# Designing a minibinder against a DUF1878 family protein

The site on this DUF1878 family protein is a helical surface where aromatic and aliphatic side chains sit among many charged ones, mostly acidic. A binder has to cover the greasy patches without stranding the neighbouring charges away from water or a partner.

Target sequence: MVNTLESLTEPLIRIRLELLYTELLECHPEYNQLSAETDQYFKTLRDALPDQLQHTVFLYEDAQFSLQSILERSIYIQGFKDALQLFSELQNSSI

Starting binder, 82 residues: HPMTAKEKAEKLAEALEEFLKEEVGGGFELSVRLDEVGVVFIYVKSPKGRILERRYKLAPDTDVDDIIERVIFALDRMLSEE

Folding the sequences together gives this model.
Amino acid sequence: MVNTLESLTEPLIRIRLELLYTELLECHPEYNQLSAETDQYFKTLRDALPDQLQHTVFLYEDAQFSLQSILERSIYIQGFKDALQLFSELQNSSI
Amino acid sequence: HPMTAKEKAEKLAEALEEFLKEEVGGGFELSVRLDEVGVVFIYVKSPKGRILERRYKLAPDTDVDDIIERVIFALDRMLSEE
């Protein structure tokens, strides 16, 4: 069960991840290039594969987006938790 | 005459809203937001609380109908599994 604090921070996490995505596209030429190439590979496969594989191609794409979304959210939350723990440990050891 | 990123985002939002109204009627949340660099962020919450998020760069040569098809496929799957 998600506690009340986590429920209140979920919209904030979404906004922060969207800003990071925009920064990656602006500031990381390799990320931008690979993102464009990946999209083109999907379209190439979709257009070349027979009708009976079309459903599977869309399933593959949907699953990959969903896995990425779960992973990026999990990594962000864990990084935030780790930073808070480190800060707490540094304060307790300063004296 | 070429579609701007804003016009593409509006077409996308209209298509997704039409699909969602037809499939579930009401009780869904839909957000389509275009940022300053041309990235569209899509957020859908189903009546049962399932969430779909997608994002795409809307470059001048981007075919928005292609994006609509791919997002509708994902939404249809999400709603069918409920």
């Amino acid at each position: 069960m998600v506690n009340t604090l986590e429920s209140l921070t979920e919209p904030l996490i979404r906004i922060r991840l969207e800003l990071l995505y925009t920064e990656l596209l602006e500031c990381h030429p390799e990320y931008n290039q690979l993102s464009a190439e990946t999209d083109q590979y999907f379209k190439t496969l979709r257009d070349a594969l027979p009708d009976q594989l079309q459903h599977t191609v869309f399933l593959y794409e949907d699953a990959q987006f969903s896995l990425q979304s779960i992973l990026e959210r999990s990594i962000y939350i864990q990084g935030f938790k780790d930073a808070l723990q480190l800060f707490s440990e540094l304060q307790n050891s300063s004296i | 005459h070429p579609m701007t990123a804003k016009e593409k985002a509006e077409k996308l939002a209209e298509a997704l809203e039409e699909f969602l109204k037809e499939e579930v009627g009401g009780g869904f949340e839909l957000s389509v937001r275009l940022d300053e660099v041309g990235v569209v962020f899509i957020y859908v919450k189903s009546p049962k609380g399932r969430i779909l998020e997608r994002r795409y760069k809307l470059a001048p040569d981007t075919d928005v109908d292609d994006i609509i098809e791919r997002v509708i496929f994902a939404l249809d799957r999400m709603l069918s599994e409920e």

Every structure and binding outcome here is a computer prediction, not a measurement. Each step makes replacements in the parent, meaning the best binder so far. Residues belong to the binder unless marked as the target's.

## Step 1: S31Y, R55Y, F73Y, A74W

S31 has no steady contact, and A74 only grazes target D62. R55 lies against target Y21 and pairs with target E72, while F73 rests on target H55, F58 and L59.

Predicted binding falls far below the parent's. The variant has no reliable placement, so its contacts cannot be read. The lost salt bridge and the added bulk are both plausible causes.

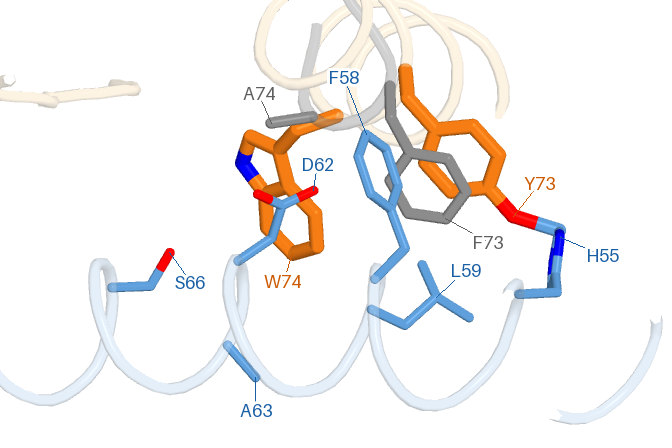
F73Y and A74W near target H55, F58, L59 and D62, with old side chains gray, new ones orange and target residues blue. Each close-up shows one of several predicted models, with close polar atoms joined by dashes; the text counts only contacts that most of the models share.

## Step 2: F41I, R54L, D66R, F73W

F41 covers target E18 and Y21. R54 pairs with target D62 and leans on target F65, D66 pairs with target R46, and F73 sits on the patch around target F58.

The predicted call is much worse, again without a dependable pose. D66R would put a positive charge beside target R46 and R54L removes a salt bridge, but either aromatic change could also matter.

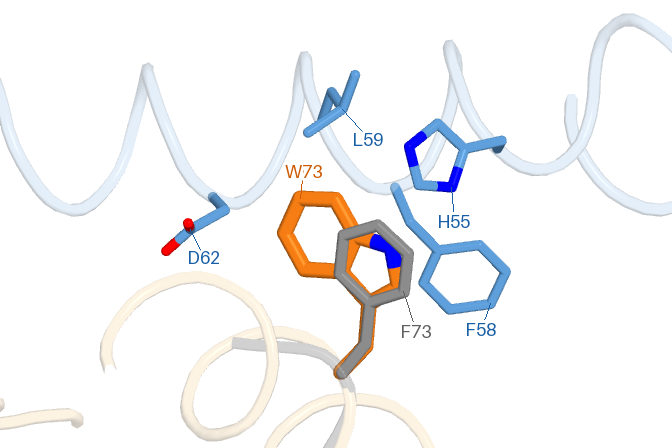
F73W laid onto the parent's pose, beside target H55, F58, L59 and D62.

## Step 3: R33M, Y43W, A74Q, R77V

R33 pairs with target E18, and Y43 lies against target R14. A74 grazes target D62, while R77 pairs with that aspartate and touches target L59.

This set leaves predicted affinity about as it is, and the parent stays. M33 loses contact, but W43 still meets target R14, Q74 reaches target D62 and V77 keeps target L59. R54 gains a hydrogen bond to target S66. The two lost salt bridges seem either dispensable or offset by the gains.

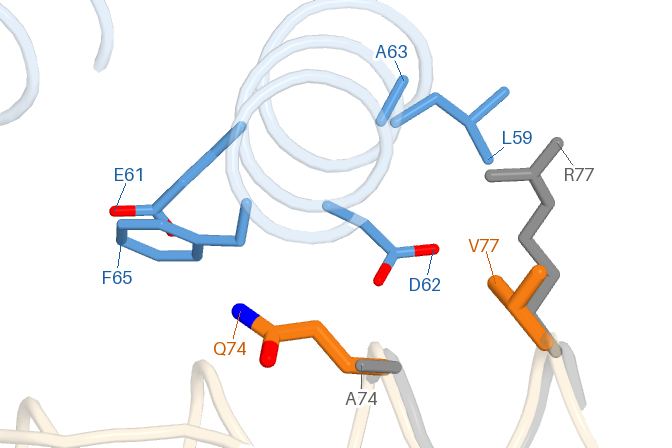
R77V and A74Q near target L59, E61, D62 and F65.

## Step 4: A74S

A74, on the second helix, makes only marginal contact with target D62.

The modelled result is a gain over the parent, so S74 is carried forward. Its hydroxyl hydrogen-bonds to target D62, probably helping by giving the carboxylate a partner with little added bulk. Elsewhere, E69 gains a salt bridge to target R46, although D66 now sits near the like-charged target D39.

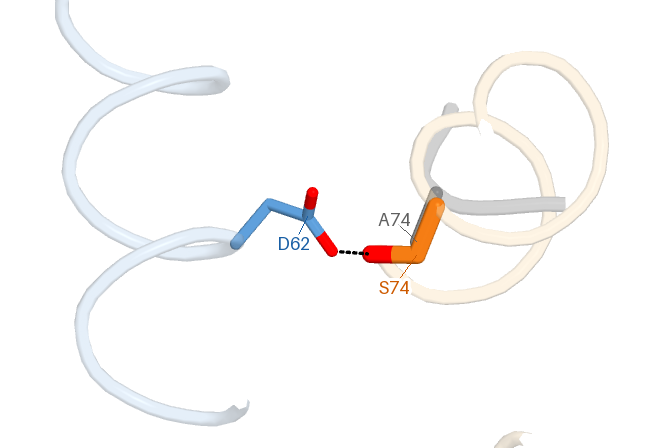
A74S beside target D62.

## Step 5: I51A, E53Q, R55Y, D66N

I51 grazes target E10, and E53 lies near that same acid while touching target R14. R55 and D66 make salt bridges to target E72 and R46, respectively.

The computed call is far worse. Q53 hydrogen-bonds to target R73, and Y55 keeps target Y21 while bonding to target Q68. However, A51 loses contact, N66 scarcely reaches the target, and both salt bridges disappear. Neutral hydrogen bonds may be poor substitutes for those charge pairs.

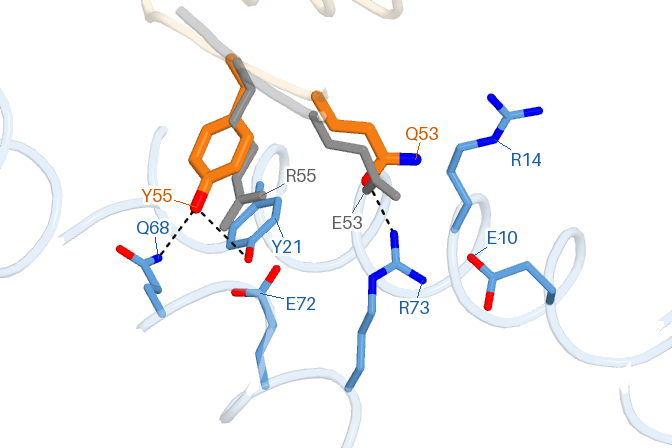
R55Y and E53Q near target R14, Y21, Q68, E72 and R73.

## Step 6: V39I, R54N, Y56K, S74K

V39 touches target Y21, and Y56 brushes target Y21 and F65. R54 and S74 both engage target D62, by salt bridge and hydrogen bond.

Together these replacements sharply weaken predicted affinity. Yet I39 covers target Y21, T22 and L25, K56 pairs with target D39, and K74 pairs with target D62. N54 keeps target F65 but loses its salt bridge. Disturbing the original partners of target D62 may be costly, though the contacts do not settle it.

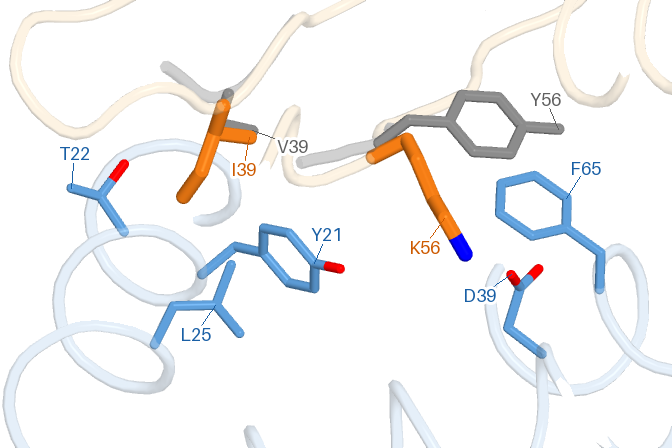
V39I and Y56K near target Y21, T22, L25, D39 and F65.

## Step 7: V37R, F41H, Y43D, R55H

V37 rests on target T22 and E26. Along the sheet, F41 covers target E18 and Y21, Y43 meets target R14, and R55 spans target Y21 and E72.

Modelled binding shows a large loss relative to the parent. R37 pairs with target E26, H41 bonds to target E18, and D43 pairs with target R14 but sits near the acidic target E18. Meanwhile H41 and V39 lose target Y21, and H55 loses target E72. The new polar contacts apparently cannot make up for what is lost.

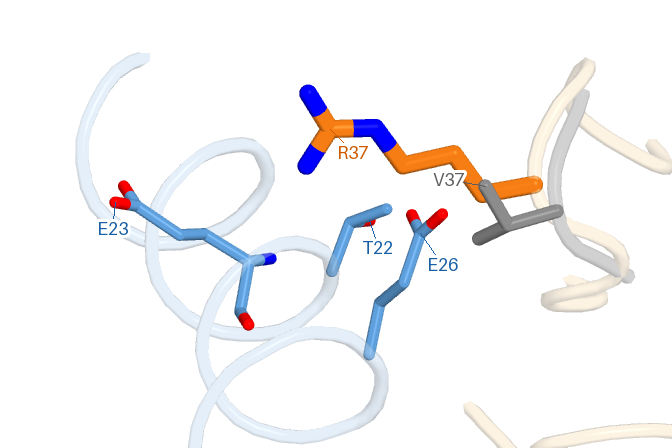
V37R beside target T22, E23 and E26.

## Step 8: E36K, I51V, K57V, A59R

Loop residues E36 and A59 have no steady contacts. I51 grazes target E10, and K57 barely reaches target Y21 and L25.

The predicted call is better, and all four replacements enter the parent. K36 touches target T22 and pairs with target E26, while V57 settles against target L25. R59 hydrogen-bonds to the side chain and backbone of target N32 and lies on target A36. V51 makes no steady contact, and R54 adds bonds to target S66 and the backbone of target D62. The likely benefit is a wider interface that keeps the existing anchors, though no single replacement can be credited.

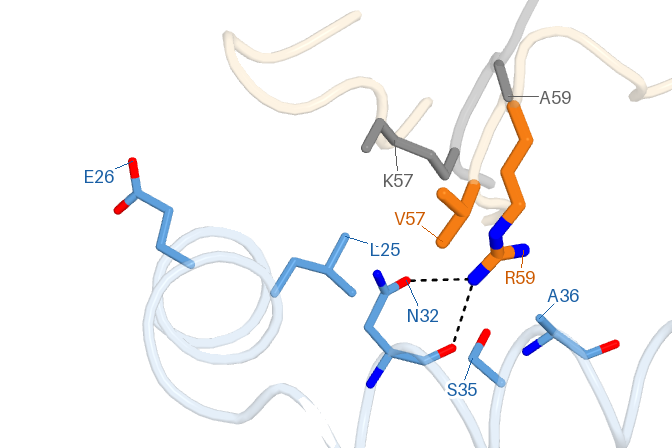
A59R and K57V near target L25, E26, N32, S35 and A36.

## Step 9: V39I, F41E, Y56F, E69F

V39 now touches target L25, F41 covers target E18 and Y21, and Y56 meets target F65. E69 pairs with target R46 and leans on target F58.

This combination greatly weakens predicted affinity and leaves the pose uncertain. F41E is a reasonable suspect because it would put an acid against target E18, but E69F also removes a charge pair.

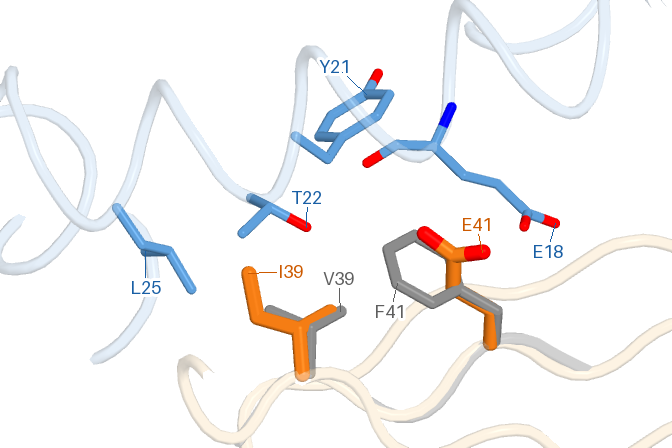
F41E and V39I laid onto the parent's pose, near target E18, Y21, T22 and L25.

## Step 10: K36V, V57I, R59Q, E69A

K36 engages target T22 and E26, V57 touches target L25, R59 holds target N32 and A36, and E69 meets target R46 and F58.

The computed result is a loss relative to the parent. I57 keeps target L25, but V36 and Q59 barely reach their former partners and A69 loses contact. Shortening these three side chains probably costs their polar links.

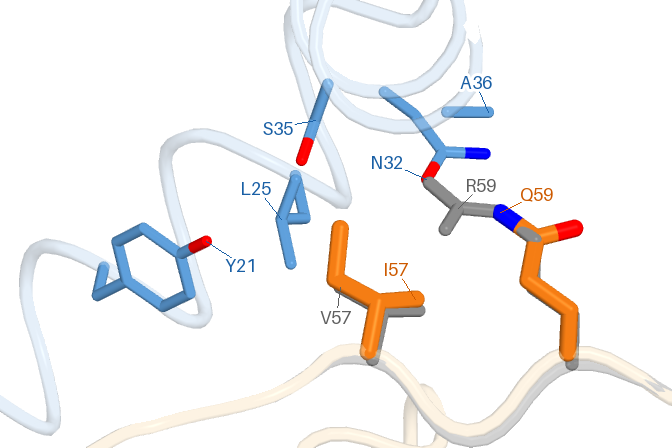
V57I and R59Q near target Y21, L25, N32 and A36.

## Step 11: I72V

I72, on the second helix, has no steady contact with the target.

The predicted call is no real difference, so I72 stays. V72 makes no steady contact either, which likely explains the tolerance. A new salt bridge between E53 and target R73 brings no evident benefit.

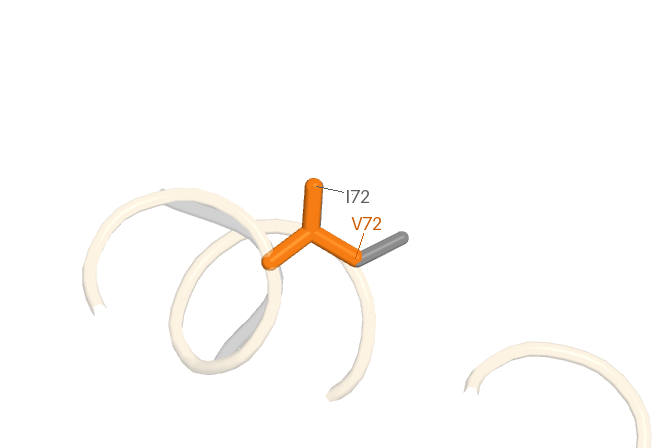
I72V, with no target residue close enough to be drawn.

## Step 12: D35N, R54D, R55I, R59W

D35 hydrogen-bonds to target T22. R54 engages target D62, F65 and S66, R55 holds target Y21 and E72, and R59 meets target N32 and A36.

These replacements severely weaken predicted affinity, and no trustworthy pose emerges. Removing three engaged arginines from an acid-rich site is probably too much, especially as D54 would face target D62.

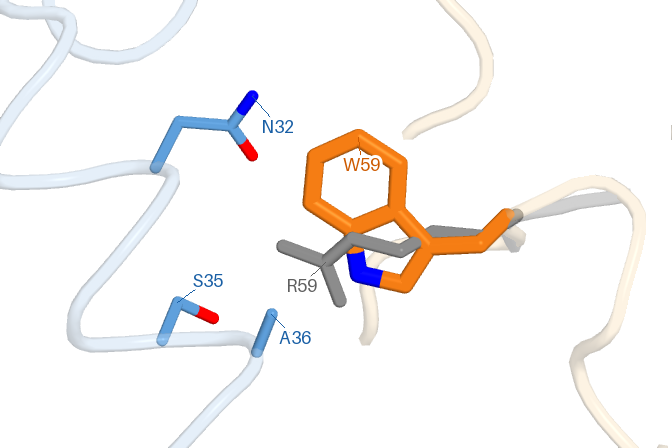
R59W laid onto the parent's pose, beside target N32, S35 and A36.

## Step 13: Y43A, E69D, R70I, F73Y

Y43 meets target R14, and E69 pairs with target R46. R70 bridges target D39 and E61 while lying on target F42 and F58. F73 covers target H55, F58 and L59.

Predicted binding drops well below the parent's. Y73 keeps the same neighbours, but A43 barely reaches target R14 and D69 loses its salt bridge. I70 still touches target F58 and E61, yet loses both charge pairs and target F42. These shorter side chains likely leave too much unpaired.

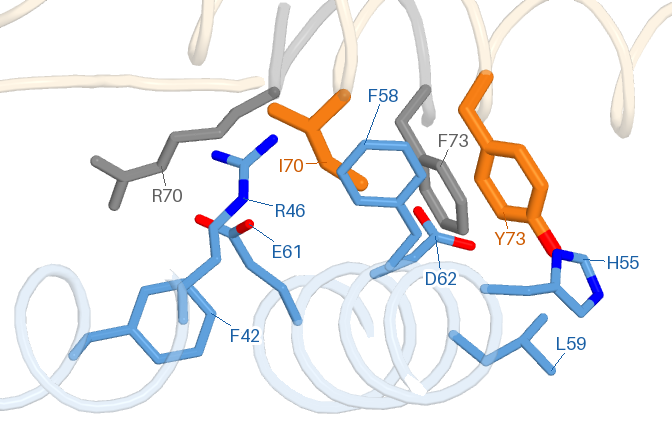
R70I and F73Y near target F42, H55, F58, L59 and E61.

## Step 14: R33K

R33, on the first strand, forms a salt bridge with target E18.

The modelled call is about the same, and R33 is retained. K33 makes the same salt bridge. Since methionine was also tolerated in step 3's combination, this position seems undemanding.

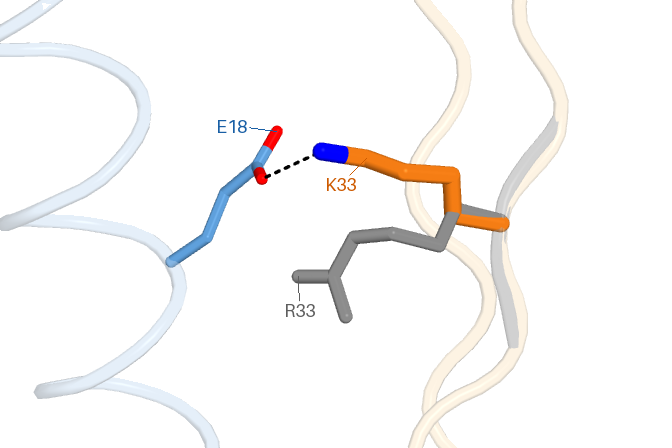
R33K beside target E18.

## Step 15: R70K

R70, on the second helix, pairs with target D39 and E61 and rests against target F42 and F58.

This single replacement strongly weakens predicted affinity. K70 keeps target E61 and F58, loses target D39 and F42, and lies near the positive target R46. R54 also loses its bond to target S66. Charge alone seems insufficient: arginine's broad guanidinium can link two acids, which neither lysine nor the earlier isoleucine manages.

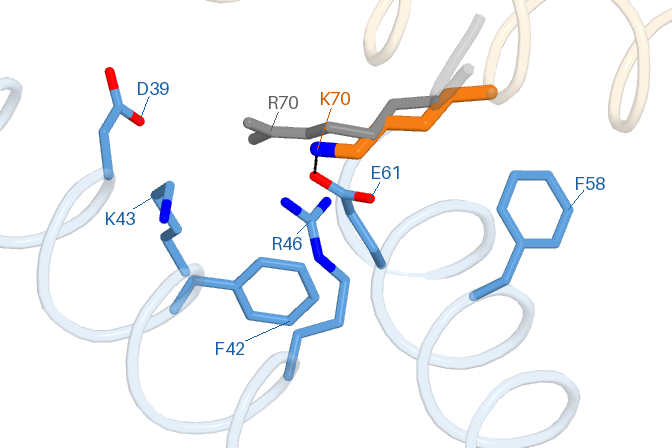
R70K among target D39, F42, R46, F58 and E61.

## Step 16: F41R, V57M, R59K, F73Y

F41 covers target E18 and Y21, V57 touches target L25, and R59 bonds to target N32. F73 rests on target H55, F58 and L59.

The computed result is a large loss against the parent. R41 bonds to target T22 and the backbone of target E18 but leaves target Y21. Y73 bonds to target H55 but leaves target L59. M57 barely touches target L25, and K59 loses target N32. Reduced nonpolar cover may contribute, along with the lost loop bonds.

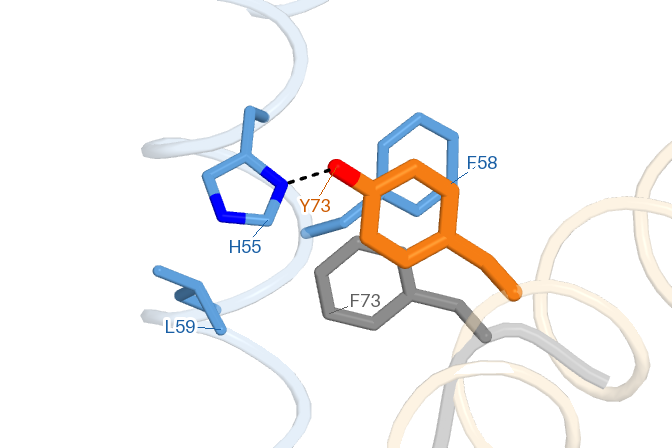
F73Y beside target H55, F58 and L59.

## Step 17: L16A, V39I, E53K, E82N

L16 and E82 have no steady target contacts. V39 touches target L25, and E53 lies against target R14.

This set improves predicted affinity and is carried forward. I39 covers both target Y21 and L25, K53 still meets target R14, and A16 and N82 stay out of contact. R55 adds a bond to target Q68, and F73 reaches target D62. Fuller packing and a less negative binder may both help, but neither is tested alone. V39I also appears in the large losses of steps 6 and 9, which shows how little a combination reveals about one member.

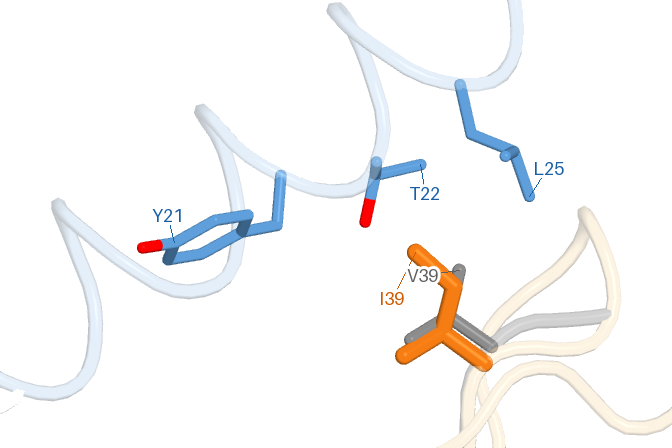
V39I beside target Y21, T22 and L25.

## What this target wants from a binder

The best design overall comes from step 17 and combines its replacements with those of steps 4 and 8. It is predicted to bind far better than the start, with a confidently modelled interface.

Final sequence: HPMTAKEKAEKLAEAAEEFLKEEVGGGFELSVRLDKVGIVFIYVKSPKGRVLKRRYVLRPDTDVDDIIERVIFSLDRMLSEN

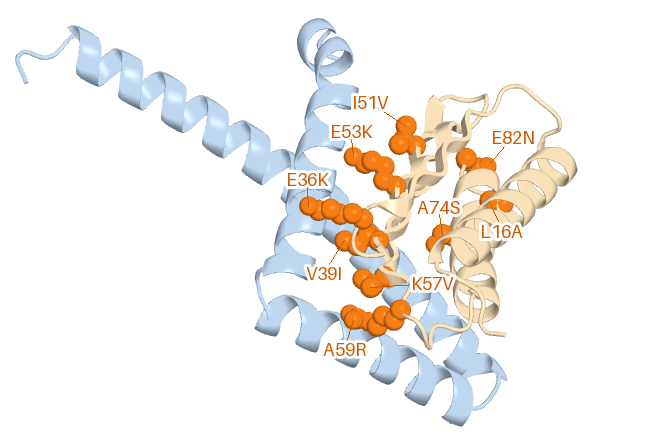
The final complex, with the target pale blue, the binder pale orange and side chains that differ from the start as orange spheres.

The clearest predicted preferences come from single replacements on the second helix: arginine at 70 to link target D39 and E61, and serine over alanine at 74 to bond with target D62. Around them, the favored design keeps F73 on target H55, F58 and L59, and acids at 66 and 69 facing target R46.

On the sheet, the predictions favor nonpolar cover for target Y21 and L25 from I39, F41 and V57, with arginines at 54 and 55 pairing with target D62 and E72. In the loops, they favor long basic side chains, with K36 reaching target E26 and R59 bonding to target N32. These preferences are less certain because they come from combinations. Positions 33 and 72 tolerate conservative changes.

The predictions argue against lysine at 70, and against combinations that shorten engaged charged side chains, place like charges together or trade aromatic packing for extra polar contacts.